# Shaping a nanobody against a DUF4185 protein

The starting design is a 126-residue nanobody that sits against a DUF4185 domain-containing protein from Bacteroidota, holding on mainly through its CDR2 and CDR3 loops. All structures and changes in binding here are computer predictions, not lab measurements.

Target sequence: MATNERGDAREIVFGGKVTTGNGDWTSIPTAAIRANGTDYVHYFNMRNWTGWITNYSGLYKSTDNGMTWAKCESVSFSSYSNFGQVGYFKKDGYVYMIGTETGRDSSAKLARFLESEMENQGNYEYWEGTTGKWVKGNENLATVIINDKVGELSFIYNEKHKKWIIAYFNSDRYNITMRTAEDITGPWSEPYELASGRDYPQLYGSFFHPLSIKGDNLYFTMSMWMPYNAFLMKVQLADMGSF

Starting nanobody: QVQLVESGGGLVQAGDSLRLSCAASGRTKGSNLMGWFRQALGKEREFVAVIVLSVGITYYTDSVKGRFTISRDNAKNTVYLQMNSLKPEDTAVYYCARSFPFGPFGFDSEEAYAYWGQGTQVTVSS

Residues are numbered sequentially along each chain, without an antibody numbering scheme. The binder's CDR2 gathers around target Y174, with V52, I57 and Y59 against the ring, while binder N32 and S54 hydrogen-bond to the nearby target backbone. In CDR3, F100, F102 and P104 lie among the target's W49, W52 and W225, and F107 and D108 meet target Q202. Each step alters the working design, meaning the best one so far.

## The edge of CDR3 and the CDR2 patch

What happens with Y115P, which replaces a binder tyrosine that only grazes target T50? It is predicted to be tolerated, and the working design stays as it is. Proline makes no lasting contact, and the tyrosine probably had little to contribute.

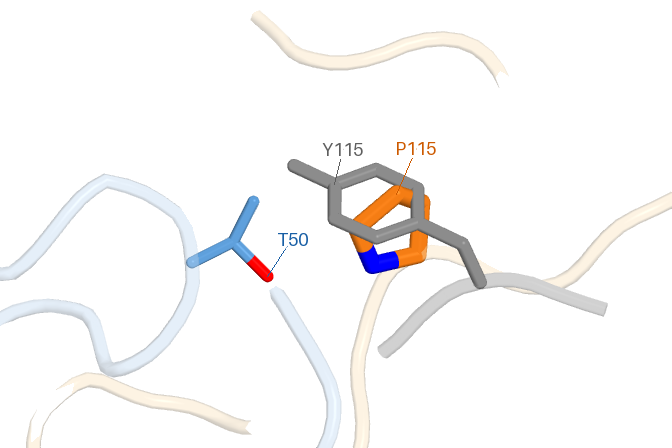
Y115P beside target T50, with the old side chain gray, the new one orange and the target's residues blue. Each close-up shows one of several predicted models, with close polar atoms joined by dashes; the text goes by what most predictions agree on, which may be fewer bonds.

And Y59E, where the binder's tyrosine rests on target Y174 and P201 and hydrogen-bonds to the backbone of G197? This is predicted to be severely damaging and is dropped. No reliable pose emerges, so there are no new contacts to read. A flexible, charged glutamate is plausibly a poor substitute for a flat ring against tyrosine and proline.

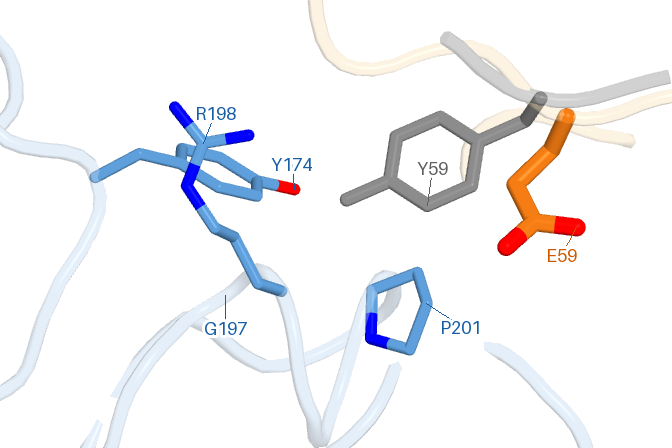
Y59E with target Y174, G197, R198 and P201.

## CDR3 among the tryptophans

What does G106R do at a binder glycine that just brushes target Q202 and W225? It is predicted to be advantageous and joins the working design. The arginine lies against W225, and its long, positively charged side chain likely suits the aromatic face. Elsewhere, binder K29 and F102 pick up target D105 and P101 settles on target T50, while P104 leaves target W49.

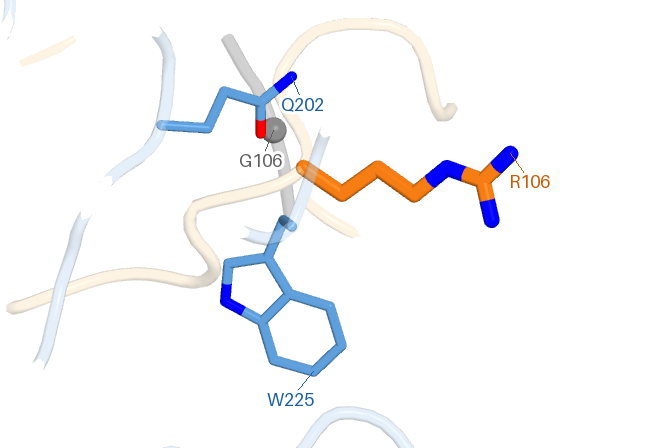
G106R with target Q202 and W225.

How do K29N, R106K and F107I fare together, when the old residues touch target D105, W225 and Q202, respectively? The trio scores far below the working design and is discarded. N29 loses D105, but K106 still reaches W225 and adds target Y228, and I107 stays on Q202. Binder P101 and F102 also give up their recently gained contacts. Losing a lysine beside an aspartate, or the ring at 107, could matter, but no single replacement can be blamed.

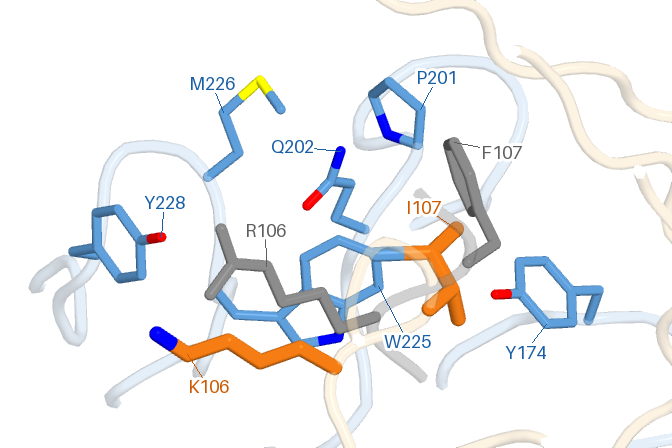
R106K and F107I with target Y174, P201, Q202, W225, M226 and Y228.

What about P101S, at the binder proline nestled against target T50 and W52? The prediction is that it is damaging, so proline stays. Serine loses T50 and only skims W52. Proline probably supplies both a nonpolar surface and a restraint on the loop's shape.

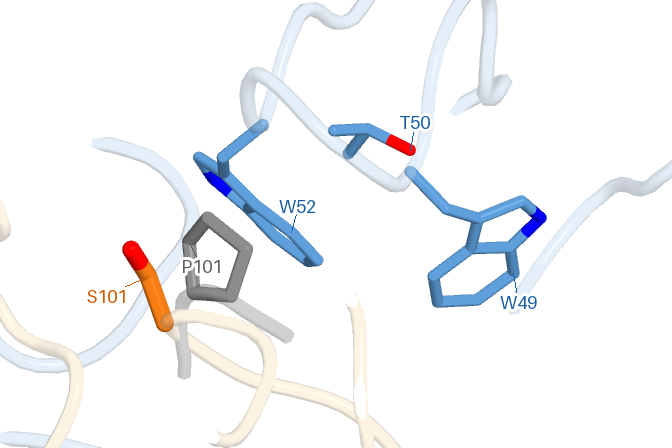
P101S with target W49, T50 and W52.

How does the binder take F105R, given that the phenylalanine leans on target R104 and W225? The replacement is predicted to be tolerated but is not adopted. Arginine keeps only a faint touch on W225, and binder K29 loses target D105. A new hydrogen bond from the backbone of binder P104 to W225 may offset those losses.

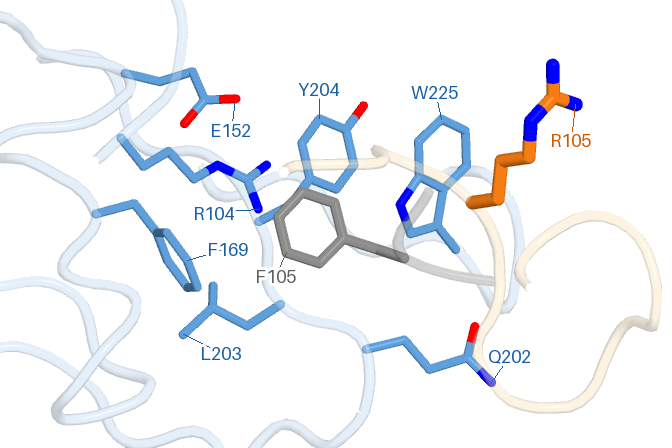
F105R with target R104, E152, Q202, Y204 and W225.

Next is F102Y: what does a hydroxyl do to the binder ring that lies on target W52, G103, R104 and D105? The variant scores about level with the working design, which keeps phenylalanine. Tyrosine preserves those contacts and the backbone hydrogen bond to R104, and adds a hydrogen bond to D105. The new bond may merely repay the cost of displacing water.

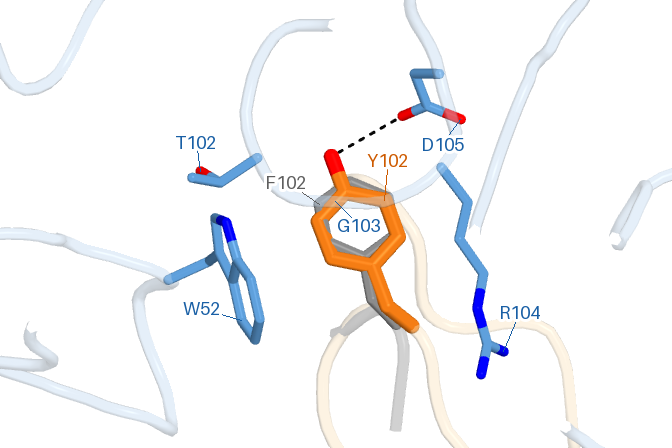
F102Y with target W52, G103, R104 and D105.

## Along the length of CDR3

What comes of S109D with E111D, at two binder positions that have no stable contact with the target? The pair is predicted to be tolerated and is not carried forward. Neither aspartate finds a partner, which probably explains why the added charge makes so little difference.

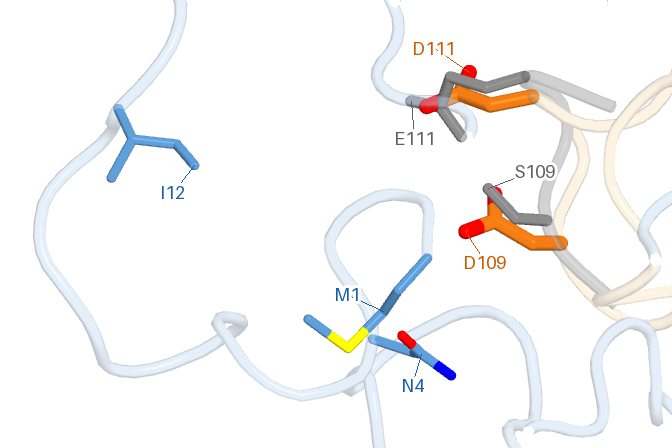
S109D and E111D, with target M1, N4 and I12 drawn.

Back at the binder phenylalanine spanning target W52 and G103 to D105, what does F102T do? It scores below the working design and is set aside. Threonine still touches W52 and R104 but loses G103, D105 and the backbone hydrogen bond. Since tyrosine is tolerated here, the site seems to favor the breadth of an aromatic ring.

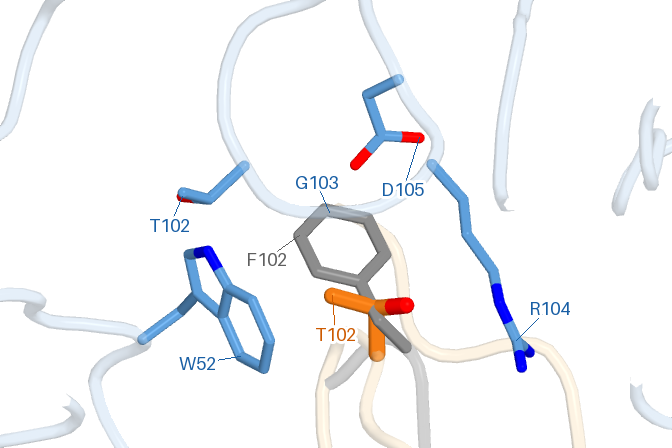
F102T with target W52, G103, R104 and D105.

What if L33E, P104M and F105R arrive at once, with binder L33 and P104 currently free of lasting contacts and F105 on target R104 and W225? The combination is predicted to be advantageous, and all three enter the working design. M104 reaches target W49, R105 hydrogen-bonds to the backbone of target V18 and through its own backbone to Q202, and E33 stays clear of the target. Binder R106 gains target M226, while Y59 comes off target Y174 and V55 moves onto it.

Methionine against tryptophan is an appealing explanation, since F105R alone made little difference. However, neither P104M nor L33E is tested separately, so the credit belongs to the set.

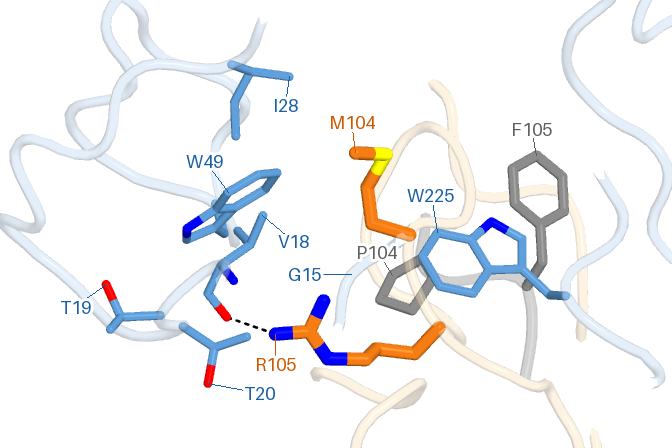
P104M and F105R, with the old binder laid onto the new pose, near target V18, I28, W49 and W225.

## Around target Y174 and Q202

How does Y59W go, now that the binder's tyrosine touches target P201 and bonds to the backbone of G197? It is predicted to be tolerated, and tyrosine is retained. Tryptophan keeps P201 and loses the hydrogen bond. Set beside the glutamate result, this suggests that the ring matters more than the hydroxyl.

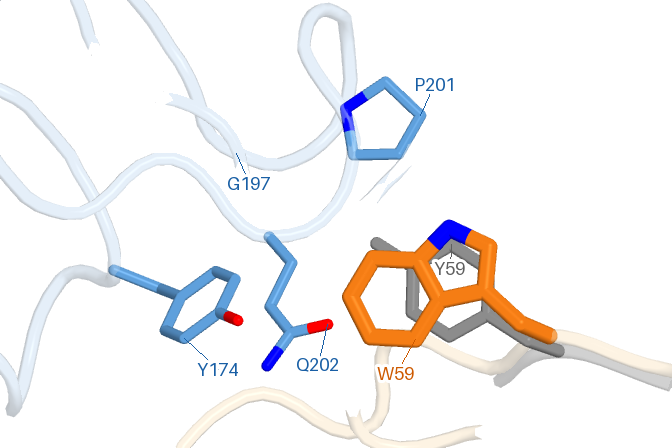
Y59W with target Y174, G197, P201 and Q202.

What follows from V52S with F107S, when binder V52 sits on target Y174, and F107 on Q202 and M226 with a backbone hydrogen bond to Q202? The variant scores far below the working design and is abandoned. The prediction cannot place it with confidence. Both replacements trade a nonpolar side chain for a small polar one, likely weakening the packing, though their shares of the loss are unknown.

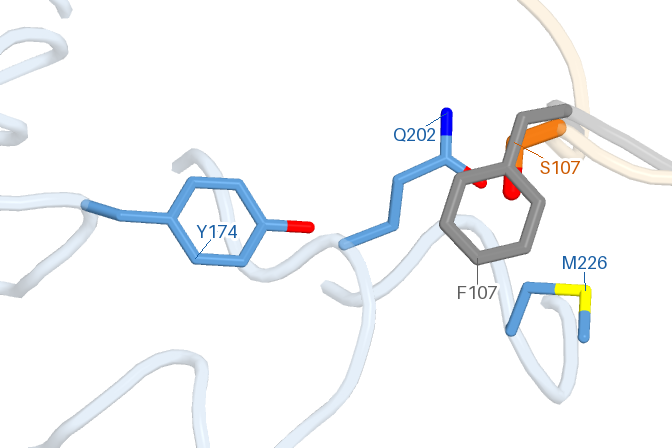
F107S, with the variant laid onto the earlier design's pose, beside target Y174, Q202 and M226.

What does G103V do to the binder glycine whose backbone hydrogen-bonds to target W225? It scores above the working design and is kept. The backbone now bonds to target R104 instead, while binder I57 gains target G197 and Y59 bonds to the backbone of target Q202. The valine side chain shows no packing of its own, so it may act by restricting the loop's shape.

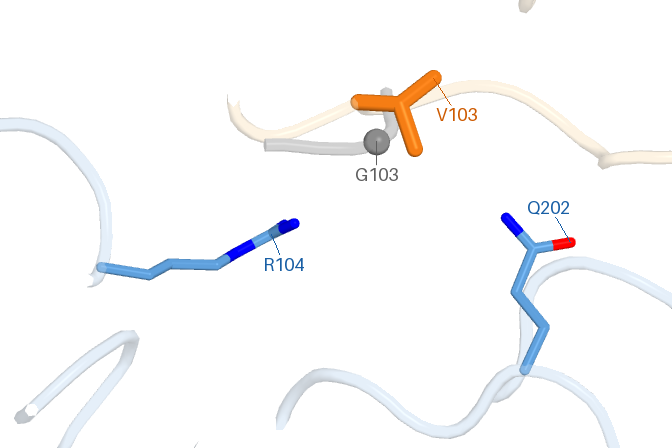
G103V with target R104 and Q202.

Binder F107 now touches target Y174, Q202 and M226, so what is the effect of F107N? It is predicted to be damaging, and phenylalanine remains. Asparagine contacts and hydrogen-bonds to Q202 but loses Y174 and M226, and binder R105 and D108 lose their holds on Q202 and M226, respectively. One polar partner apparently cannot make up for a ring that bridges three residues.

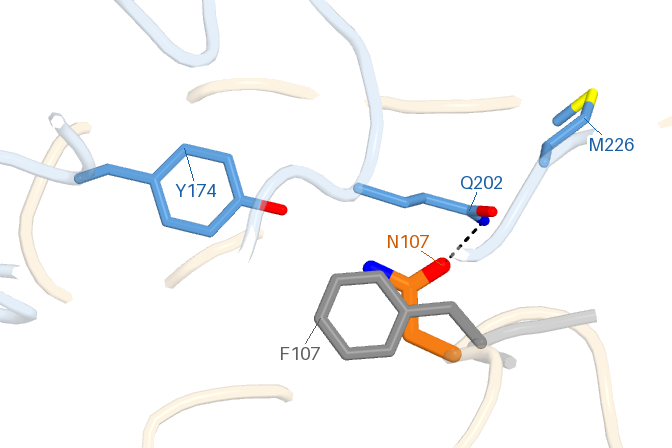
F107N with target Y174, Q202 and M226.

How does F100L with F107W fare, given that binder F100 covers target W49 and T50, and F107 spans Y174, Q202 and M226? This pair is predicted to be advantageous and becomes part of the working design. Both new residues keep the same partners, while binder V55 leaves Y174 and Y59 loses two hydrogen bonds to the target backbone. The contacts do not explain the gain. Tryptophan may fill its site more completely, but its effect cannot be separated from the leucine's.

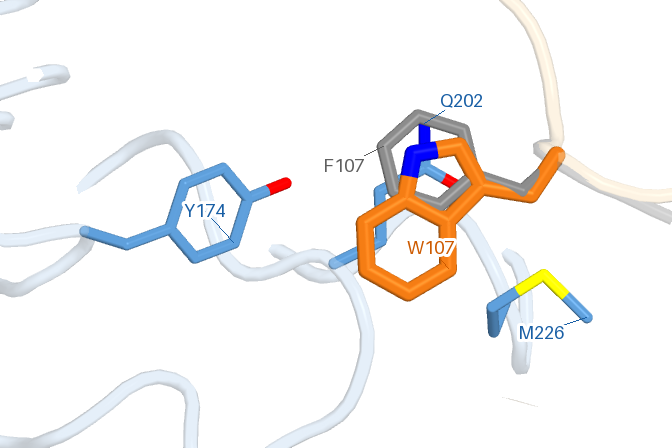
F107W with target Y174, Q202 and M226.

## The whole interface

The best design carries L33E, F100L, G103V, P104M, F105R, G106R and F107W. It scores far above the start, and its interface is predicted with confidence.

Final nanobody: QVQLVESGGGLVQAGDSLRLSCAASGRTKGSNEMGWFRQALGKEREFVAVIVLSVGITYYTDSVKGRFTISRDNAKNTVYLQMNSLKPEDTAVYYCARSLPFVMRRWDSEEAYAYWGQGTQVTVSS

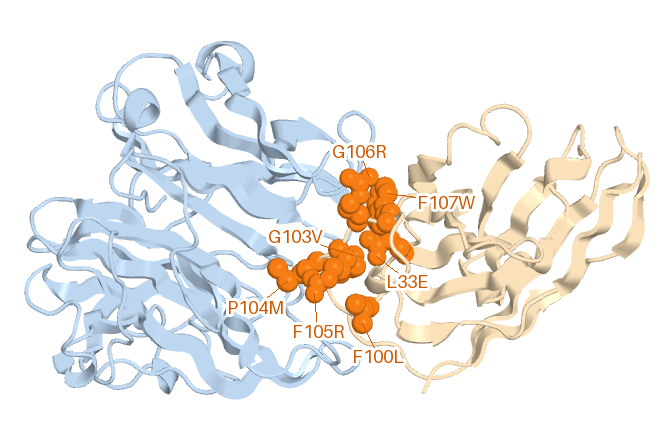
The final complex, with the target pale blue, the binder pale orange and the side chains that differ from the start as orange spheres.

The predictions favor broad packing on this target's exposed aromatic residues. Around target W49, T50 and W52, that means nonpolar side chains at binder 100 and 104, proline at 101 and an aromatic ring at 102, with valine preferred to glycine at 103. Arginine at binder 106 suits target W225 and M226, and a large aromatic at 107 bridges target Y174, Q202 and M226. In CDR2, the favored designs keep V52 and I57 on target Y174 and a ring at 59 against target P201.

The replacements to avoid, by these predictions, are glutamate at binder 59 and small or polar side chains at 101, 102 and 107. An extra hydrogen bond does not reliably help, and the changes tried at 109, 111 and 115, on the fringe of the interface or beyond it, leave predicted binding much the same.